Reading a nanobody interface on a PilN domain, one substitution at a time

Target, PilN domain-containing protein from *Thermoclostridium stercorarium* (possibly one domain of it): MKKKLSDEKYNEVRAVKAQLASITGKVSSKKAIINAIETQNVPASQILLTVQNALPSGCFLNSVNYNGKSVTIKGIAESSFIAVDYMANLGRLKIFDTVNYSLSIEESQSDVEFTLNYTLKSQGGAN
Binder, the starting nanobody: EVQLVESGGGLVQAGGSLRLSCVASGITIDDDYMAWYRQPPGNERDWVATILDDIRVYADSVKGRFTVSRDNAKNTLYLQMNSLEPEDTATYYCWDRERGIWGQGTLVTVSS

Here is the predicted structure of the unmutated complex.
Amino acid sequence: MKKKLSDEKYNEVRAVKAQLASITGKVSSKKAIINAIETQNVPASQILLTVQNALPSGCFLNSVNYNGKSVTIKGIAESSFIAVDYMANLGRLKIFDTVNYSLSIEESQSDVEFTLNYTLKSQGGAN
Amino acid sequence: EVQLVESGGGLVQAGGSLRLSCVASGITIDDDYMAWYRQPPGNERDWVATILDDIRVYADSVKGRFTVSRDNAKNTLYLQMNSLEPEDTATYYCWDRERGIWGQGTLVTVSS
Repeated sequence: MKKKLSDEKYNEVRAVKAQLASITGKVSSKKAIINAIETQNVPASQILLTVQNALPSGCFLNSVNYNGKSVTIKGIAESSFIAVDYMANLGRLKIFDTVNYSLSIEESQSDVEFTLNYTLKSQGGAN
Repeated sequence: EVQLVESGGGLVQAGGSLRLSCVASGITIDDDYMAWYRQPPGNERDWVATILDDIRVYADSVKGRFTVSRDNAKNTLYLQMNSLEPEDTATYYCWDRERGIWGQGTLVTVSS
């Protein structure tokens, strides 16, 4: 059997989820990220919230790296369908351009490790 | 009435190619989350490929040999299968996740 996300990284994601539960609903977070892109002032907290809110059930983050333009998302999904759902959710936000992605299926299970690389759209991302 | 109908299966020699079609009727499949599965004789149904929007992902066993695509004007999902191997022998099924429906399948037999 595979080992889930590393305990350290999984705990980090859970801690972030707990913080987000005290903040705002998913609808307001999408409006906030679109506005931040339009004003060219996108804080890391808005990227993390946006990426988190797009997660389908059965999909978990290991890490999110954001440098003001590029976003790298690493995680695990319980199936390739769930990983593709997540990619589609992110794409439907219309705030990212996909740079590349990789999916790795564990040999004994259908669990999928993924790495997604995006850049924020500089224009037209808000629609 | 809503249905998916696969076609294009048949007998082919190893190294050959086939193109499977999955025609939808009663629904429009534009940008639906769709997949191909296959069921080898006496085995469980295995995932082959998925298409959603511009995303296309493949099982490791078919990567580089199979290509999934969609023609929205013809309401049809395709699976191009190249460099076929005897291990690709199976009944191939089309699946639309948005509608929760499967096709009836098309048999592919790859002989050595």

PilN proteins belong to the machinery that builds type IV pili. The site is a helix face with Ser80, Phe81, Ile82, Val84, Asp85, Met87, Ala88 and Arg92, beside the strand residues Tyr101 and Leu103 and the loop residue Ile105. It is largely greasy, with charge at Asp85 and Arg92. Everything here is computed, not measured: whether a change counts as better or worse depends on how the predicted complex scores at its interface. Numbering runs sequentially along each chain, so it is not a standard antibody scheme. The first parent sequence is the starting nanobody, whose predicted placement on the target is too uncertain to assign contacts.

Round 1. The substitution is Asp53→Val, in CDR2 of the binder. What Asp53 touches cannot be said, because the parent has no reliable placement. Predicted binding is reduced, and the parent sequence stays. Val53 has no dependable contacts either. The change removes a negative charge, which may matter, but the models cannot show how.

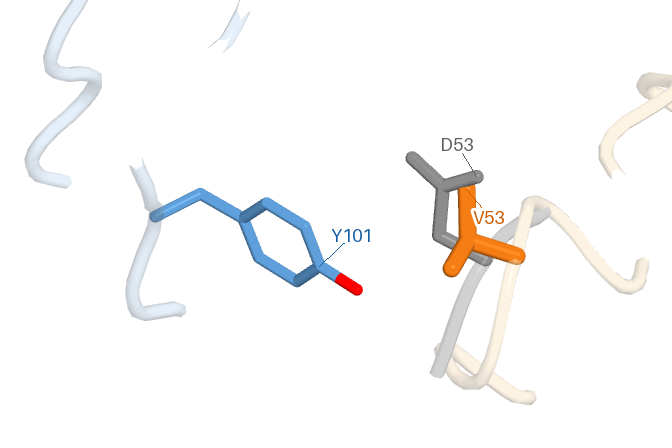
Asp53→Val beside target residue Tyr101, with the old side chain in gray, the new one in orange and the target in blue. These views use one predicted model apiece and draw its polar contacts as dashes; only those that persist from model to model count as bonds in the text.

Round 2. Next comes Leu52→Phe, also in CDR2, where Leu52 again has no trustworthy contacts. The substitution is predicted to impair binding, so the parent sequence is kept. Phe52 is no better placed. Phenylalanine is larger and aromatic, and its bulk may be unwelcome, though no contact confirms that.

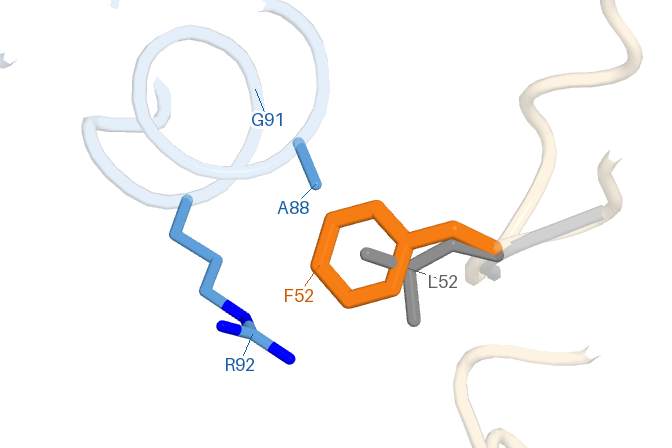
Leu52→Phe, drawn with target residues Ala88, Gly91 and Arg92.

Round 3. In CDR1, Ala35→Phe swaps a very small side chain for a large aromatic one. The contacts of Ala35 are still undefined. Predicted binding is reduced, and the parent sequence does not change. With Phe35 the placement remains unclear. Size is a plausible culprit, but only an inference.

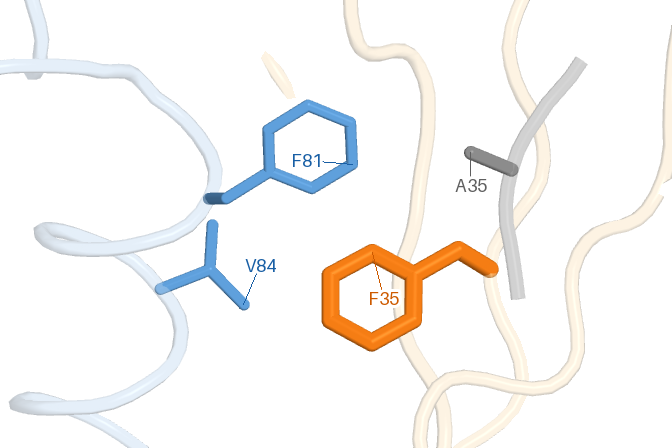
Ala35→Phe, drawn with target residues Phe81 and Val84.

Round 4. Tyr33→Gln, in CDR1, replaces an aromatic ring with a shorter, flexible amide. Tyr33 has no dependable contacts in the parent. This time predicted binding is improved, and the variant becomes the parent sequence. The model now settles on the site: the Gln33 side chain hydrogen-bonds to the backbone of the target's Phe81 and to Asp85, and lies against Phe81 and Val84. An amide suits this mixed patch, probably because it can serve polar and greasy neighbors together.

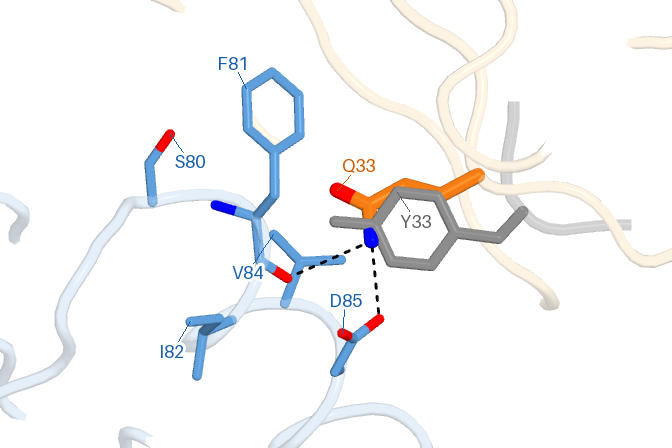
Tyr33→Gln, drawn with target residues Ser80, Phe81, Ile82, Val84 and Asp85.

Round 5. Two CDR2 substitutions arrive together, Asp53→Glu + Ile55→Val. In the parent, Asp53 forms a salt bridge with the target's Arg92, while Ile55 rests on Met87 and Ala88. The pair is predicted to improve binding and is carried forward. Yet the contacts look the same: Glu53 keeps the salt bridge, and Val55 covers the same two residues. Both swaps preserve chemical character, which may explain why nothing is lost, but not the gain. Nor can the credit be divided between them.

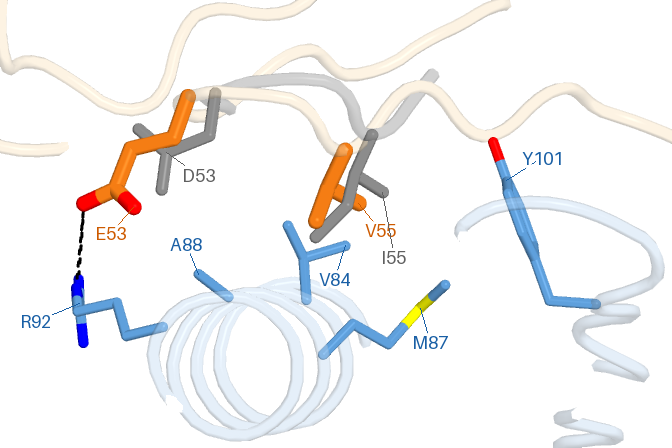
Asp53→Glu + Ile55→Val, drawn with target residues Val84, Met87, Ala88, Arg92 and Tyr101.

Round 6. Arg56→Glu reverses a charge in CDR2. Arg56 meets the target through its own backbone, which hydrogen-bonds to Tyr101. Predicted binding is reduced, and the parent sequence stands. Glu56 makes the same backbone hydrogen bond, so the contacts do not explain the loss. The reversed charge is a reasonable suspect, no more.

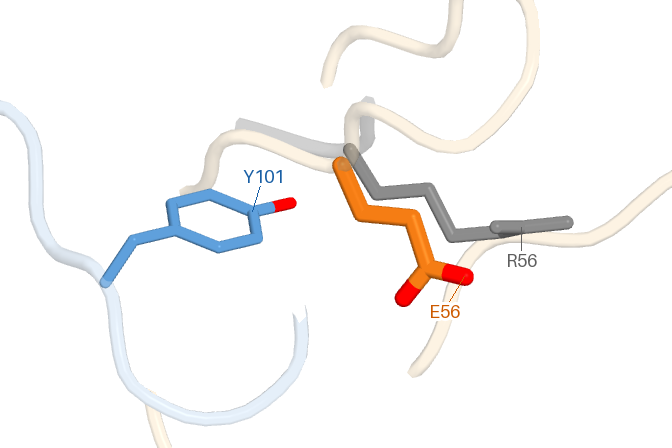
Arg56→Glu, drawn with target residue Tyr101.

Round 7. Back in CDR1, Gln33→Met tests a greasy side chain of similar length. Gln33 holds the hydrogen bonds to the Phe81 backbone and to Asp85, along with its contact on Phe81 and Val84. Predicted binding is greatly reduced, and the substitution is dropped. Met33 still covers Phe81 and Val84, but the hydrogen bonds are gone. Their loss is the likely reason, since methionine has no amide to replace them.

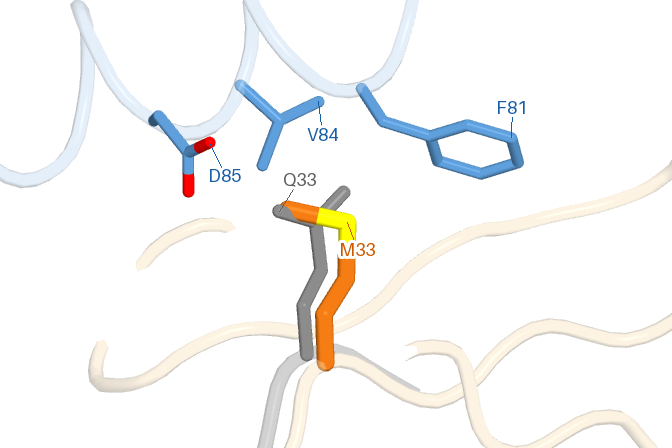
Gln33→Met, drawn with target residues Phe81, Val84 and Asp85.

Round 8. Thr50→Gln lengthens a polar side chain at the start of CDR2. Thr50 rests against the target's Val84. The substitution is predicted to improve binding and enters the parent sequence. The Gln50 side chain hydrogen-bonds to Ser80, including its backbone, and lies over Ser80 and Phe81. Elsewhere in the binder, Ala35 now meets Phe81 and Val57 meets Val84. The longer amide probably helps by reaching polar partners at Ser80.

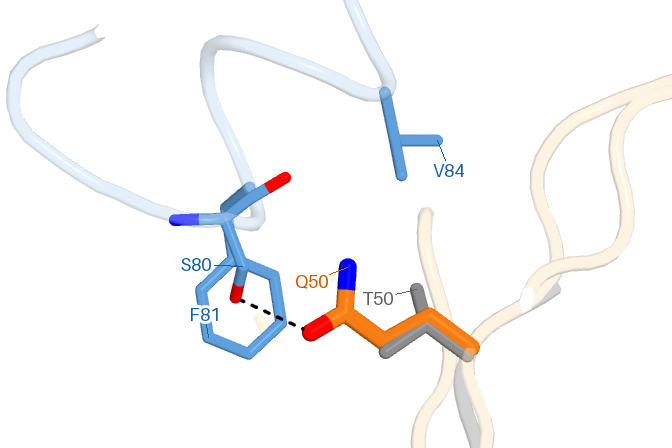
Thr50→Gln, drawn with target residues Ser80, Phe81 and Val84.

Round 9. Gln33→Trp puts a large aromatic side chain at the CDR1 position that bonds to the Phe81 backbone and Asp85 and covers Phe81 and Val84. Predicted binding is much reduced, and the parent sequence remains. No reliable placement survives, so there are no new contacts to read. Tryptophan's bulk, with the loss of the amide, offers a likely explanation.

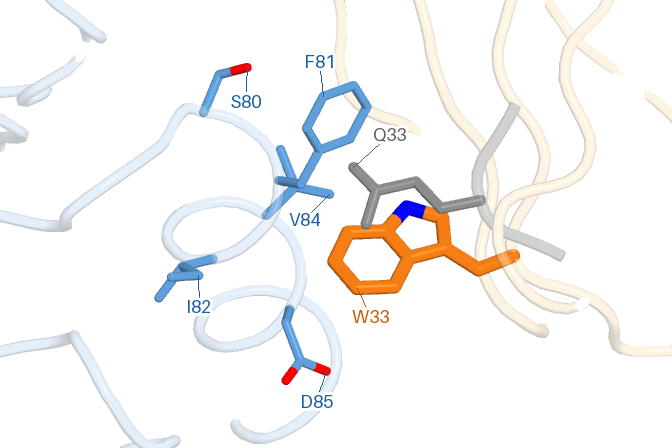
Gln33→Trp, drawn with target residues Ser80, Phe81, Ile82, Val84 and Asp85.

Round 10. Another CDR2 pair follows, Leu52→Glu + Val57→Leu. Leu52 sits on Val84 and Ala88; Val57 touches Val84, Met87, Tyr101 and Leu103. Together the substitutions are predicted to impair binding severely, and neither is kept. The placement becomes unreliable, so no contacts can be assigned. A charge at position 52 would face a greasy surface, a plausible problem, but the pair does not show which change does the damage.

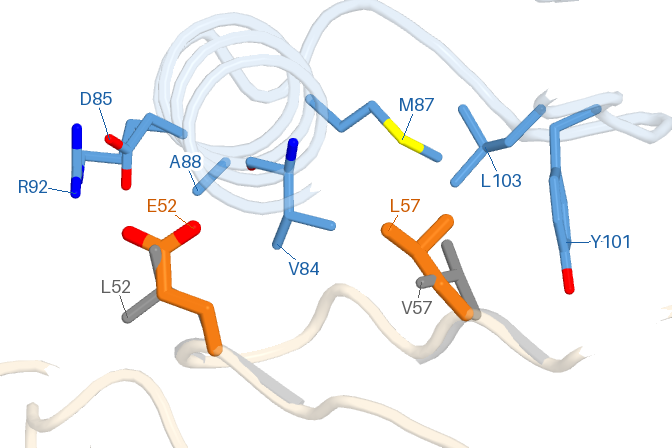
Leu52→Glu + Val57→Leu, drawn with target residues Val84, Asp85, Met87, Ala88, Arg92, Tyr101 and Leu103.

Round 11. Tyr58→Val removes an aromatic ring near the end of CDR2. Tyr58 contributes a hydrogen bond from its backbone to the target's Tyr101. Predicted binding is essentially unchanged, and the parent sequence is retained. Val58 keeps that backbone bond, although Val57 loses its touch on Val84. The likely reading is that the side chain matters little here.

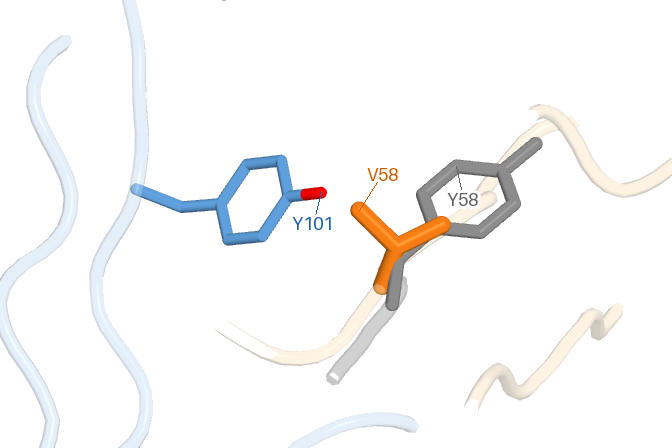
Tyr58→Val, drawn with target residue Tyr101.

Round 12. Ala35→Pro returns to the small CDR1 residue, which now rests on the target's Phe81. The substitution is predicted to impair binding, and the parent sequence holds. Pro35 still meets Phe81, but the binder's Arg97, in CDR3, loses its salt bridge with Asp85. That lost charge pairing may account for the drop.

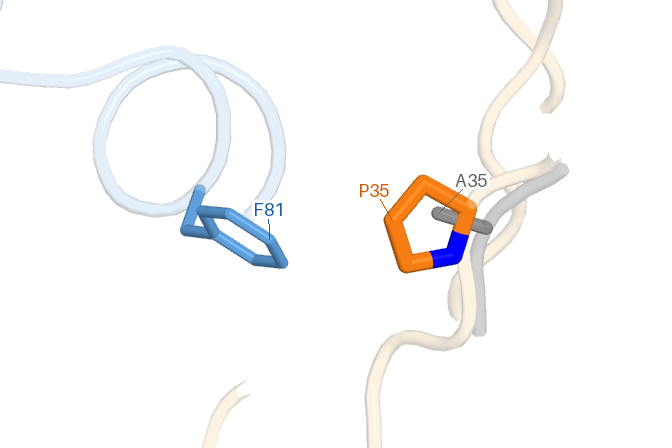
Ala35→Pro, drawn with target residue Phe81.

Round 13. Tyr58→Leu tries a different greasy side chain where the parent's backbone hydrogen-bonds to Tyr101. Once more, predicted binding is about the same, and the parent sequence carries on. Leu58 makes the same backbone bond. As with valine, this suggests that the contact does not depend on the side chain.

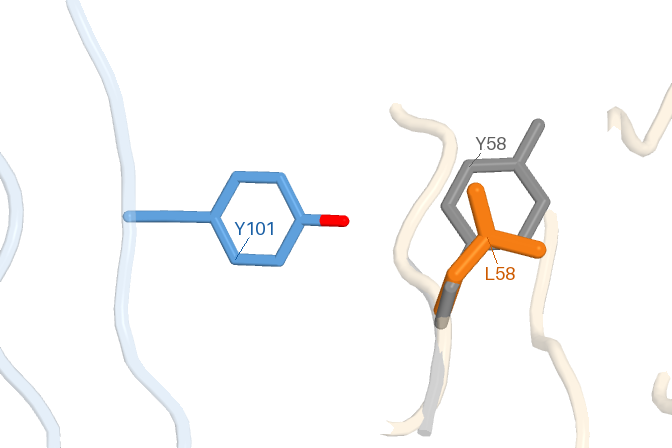
Tyr58→Leu, drawn with target residue Tyr101.

Round 14. Val57→Met swaps a compact greasy residue for a longer one in CDR2. Val57 touches Val84, Met87, Tyr101 and Leu103. Predicted binding is sharply reduced, and the change is not kept. Met57 no longer meets Met87. Trp47 also loses Ile105, and Lys63 loses Tyr101, while the Arg56 backbone gains a hydrogen bond to Tyr101. The longer side chain probably fits this pocket of contacts less well.

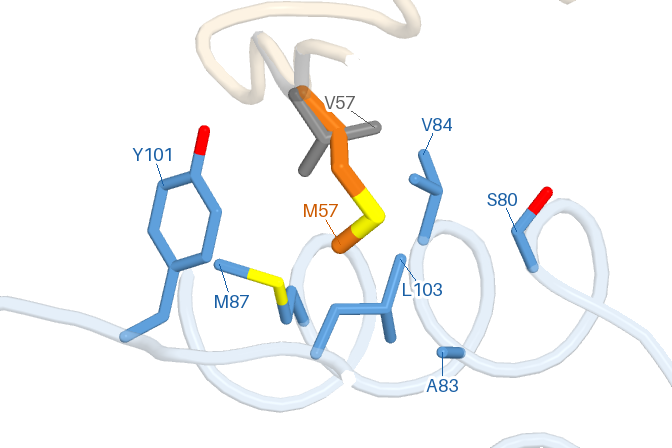
Val57→Met, drawn with target residues Ser80, Ala83, Val84, Met87, Tyr101 and Leu103.

Round 15. Gln50→Trp replaces the amide that hydrogen-bonds to Ser80 and lies over Ser80 and Phe81. The substitution is predicted to impair binding strongly, leaving the parent sequence in place. Trp50 rests on Ser80 and Val84 without the hydrogen bonds. Ala35 loses Phe81, and both Val55 and Val57 lose Val84, though the Arg56 backbone gains a bond to Tyr101. Bulk and the missing amide are the likely causes.

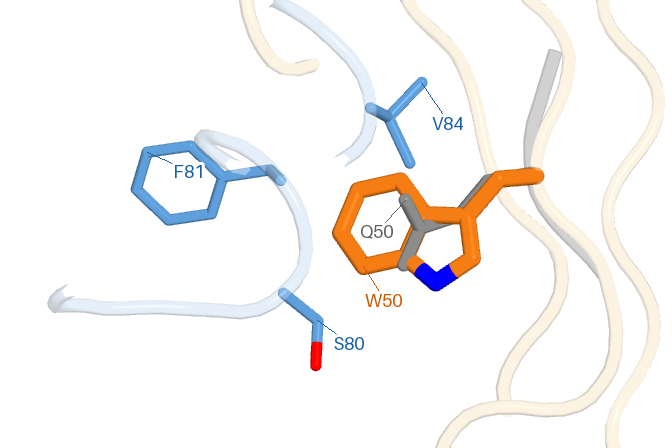
Gln50→Trp, drawn with target residues Ser80, Phe81 and Val84.

Round 16. Gln33→Tyr restores the starting residue in CDR1, within an otherwise improved parent. At stake are the hydrogen bonds to the Phe81 backbone and Asp85, and the cover over Phe81 and Val84. Predicted binding is much reduced, and the parent sequence is unchanged. The placement is again unreliable, with no contacts to compare. Tyrosine's larger aromatic side chain appears a poor substitute for the amide.

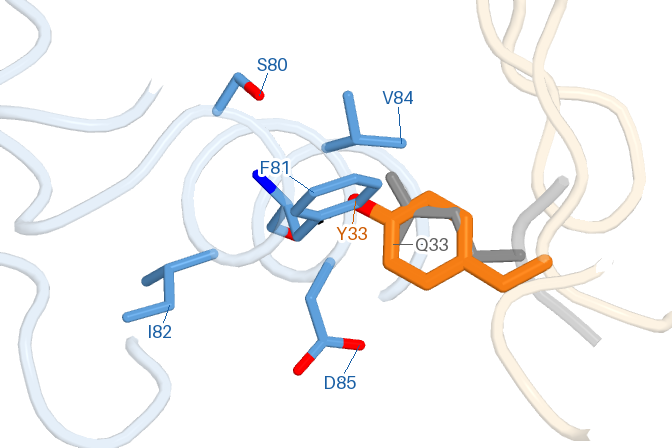
Gln33→Tyr, drawn with target residues Ser80, Phe81, Ile82, Val84 and Asp85.

The overall best is therefore the parent sequence set in round 8, with Tyr33→Gln, Thr50→Gln, Asp53→Glu and Ile55→Val. Its binding is predicted to be far better than the starting nanobody's, and its modelled placement is now dependable.

Best design: EVQLVESGGGLVQAGGSLRLSCVASGITIDDDQMAWYRQPPGNERDWVAQILEDVRVYADSVKGRFTVSRDNAKNTLYLQMNSLEPEDTATYYCWDRERGIWGQGTLVTVSS

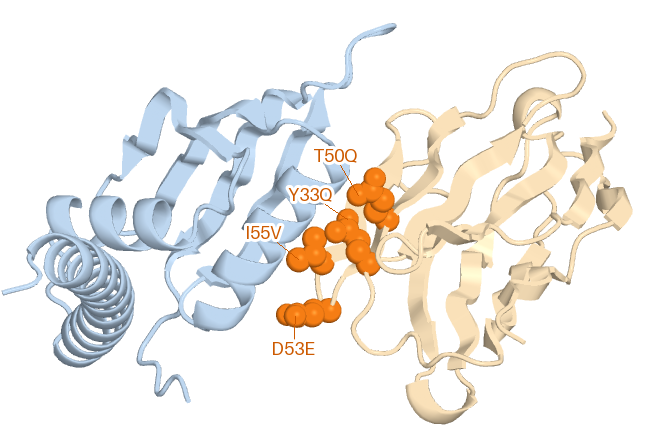
The whole complex, with the target in pale blue, the binder in pale orange and the side chains that differ from the start as orange spheres.

What does this target want from a binder? The predictions favor glutamine at positions 33 and 50, where amides meet Phe81, Asp85 and Ser80; methionine, tryptophan and tyrosine all fall short at 33, as does tryptophan at 50. Position 53 favors an acid facing Arg92. Position 55 accepts a compact greasy residue, though the separate merits of Glu53 and Val55 remain untested.

At 57, valine suits the greasy patch better than methionine; leucine was tried only alongside Glu52. Position 52 favors leucine over phenylalanine, and the case against a charge there is suggestive, not isolated. Position 35 favors small alanine over phenylalanine or proline. Position 58 tolerates tyrosine, valine or leucine, since its backbone makes the contact, whereas 56 favors arginine over glutamate for reasons the contacts leave open. In CDR3, Arg97 pairs with Asp85 and Trp95 covers Phe81, but neither was varied. The predictions advise against bulky aromatics at 33 and 50, and against giving up the polar contacts there for grease alone.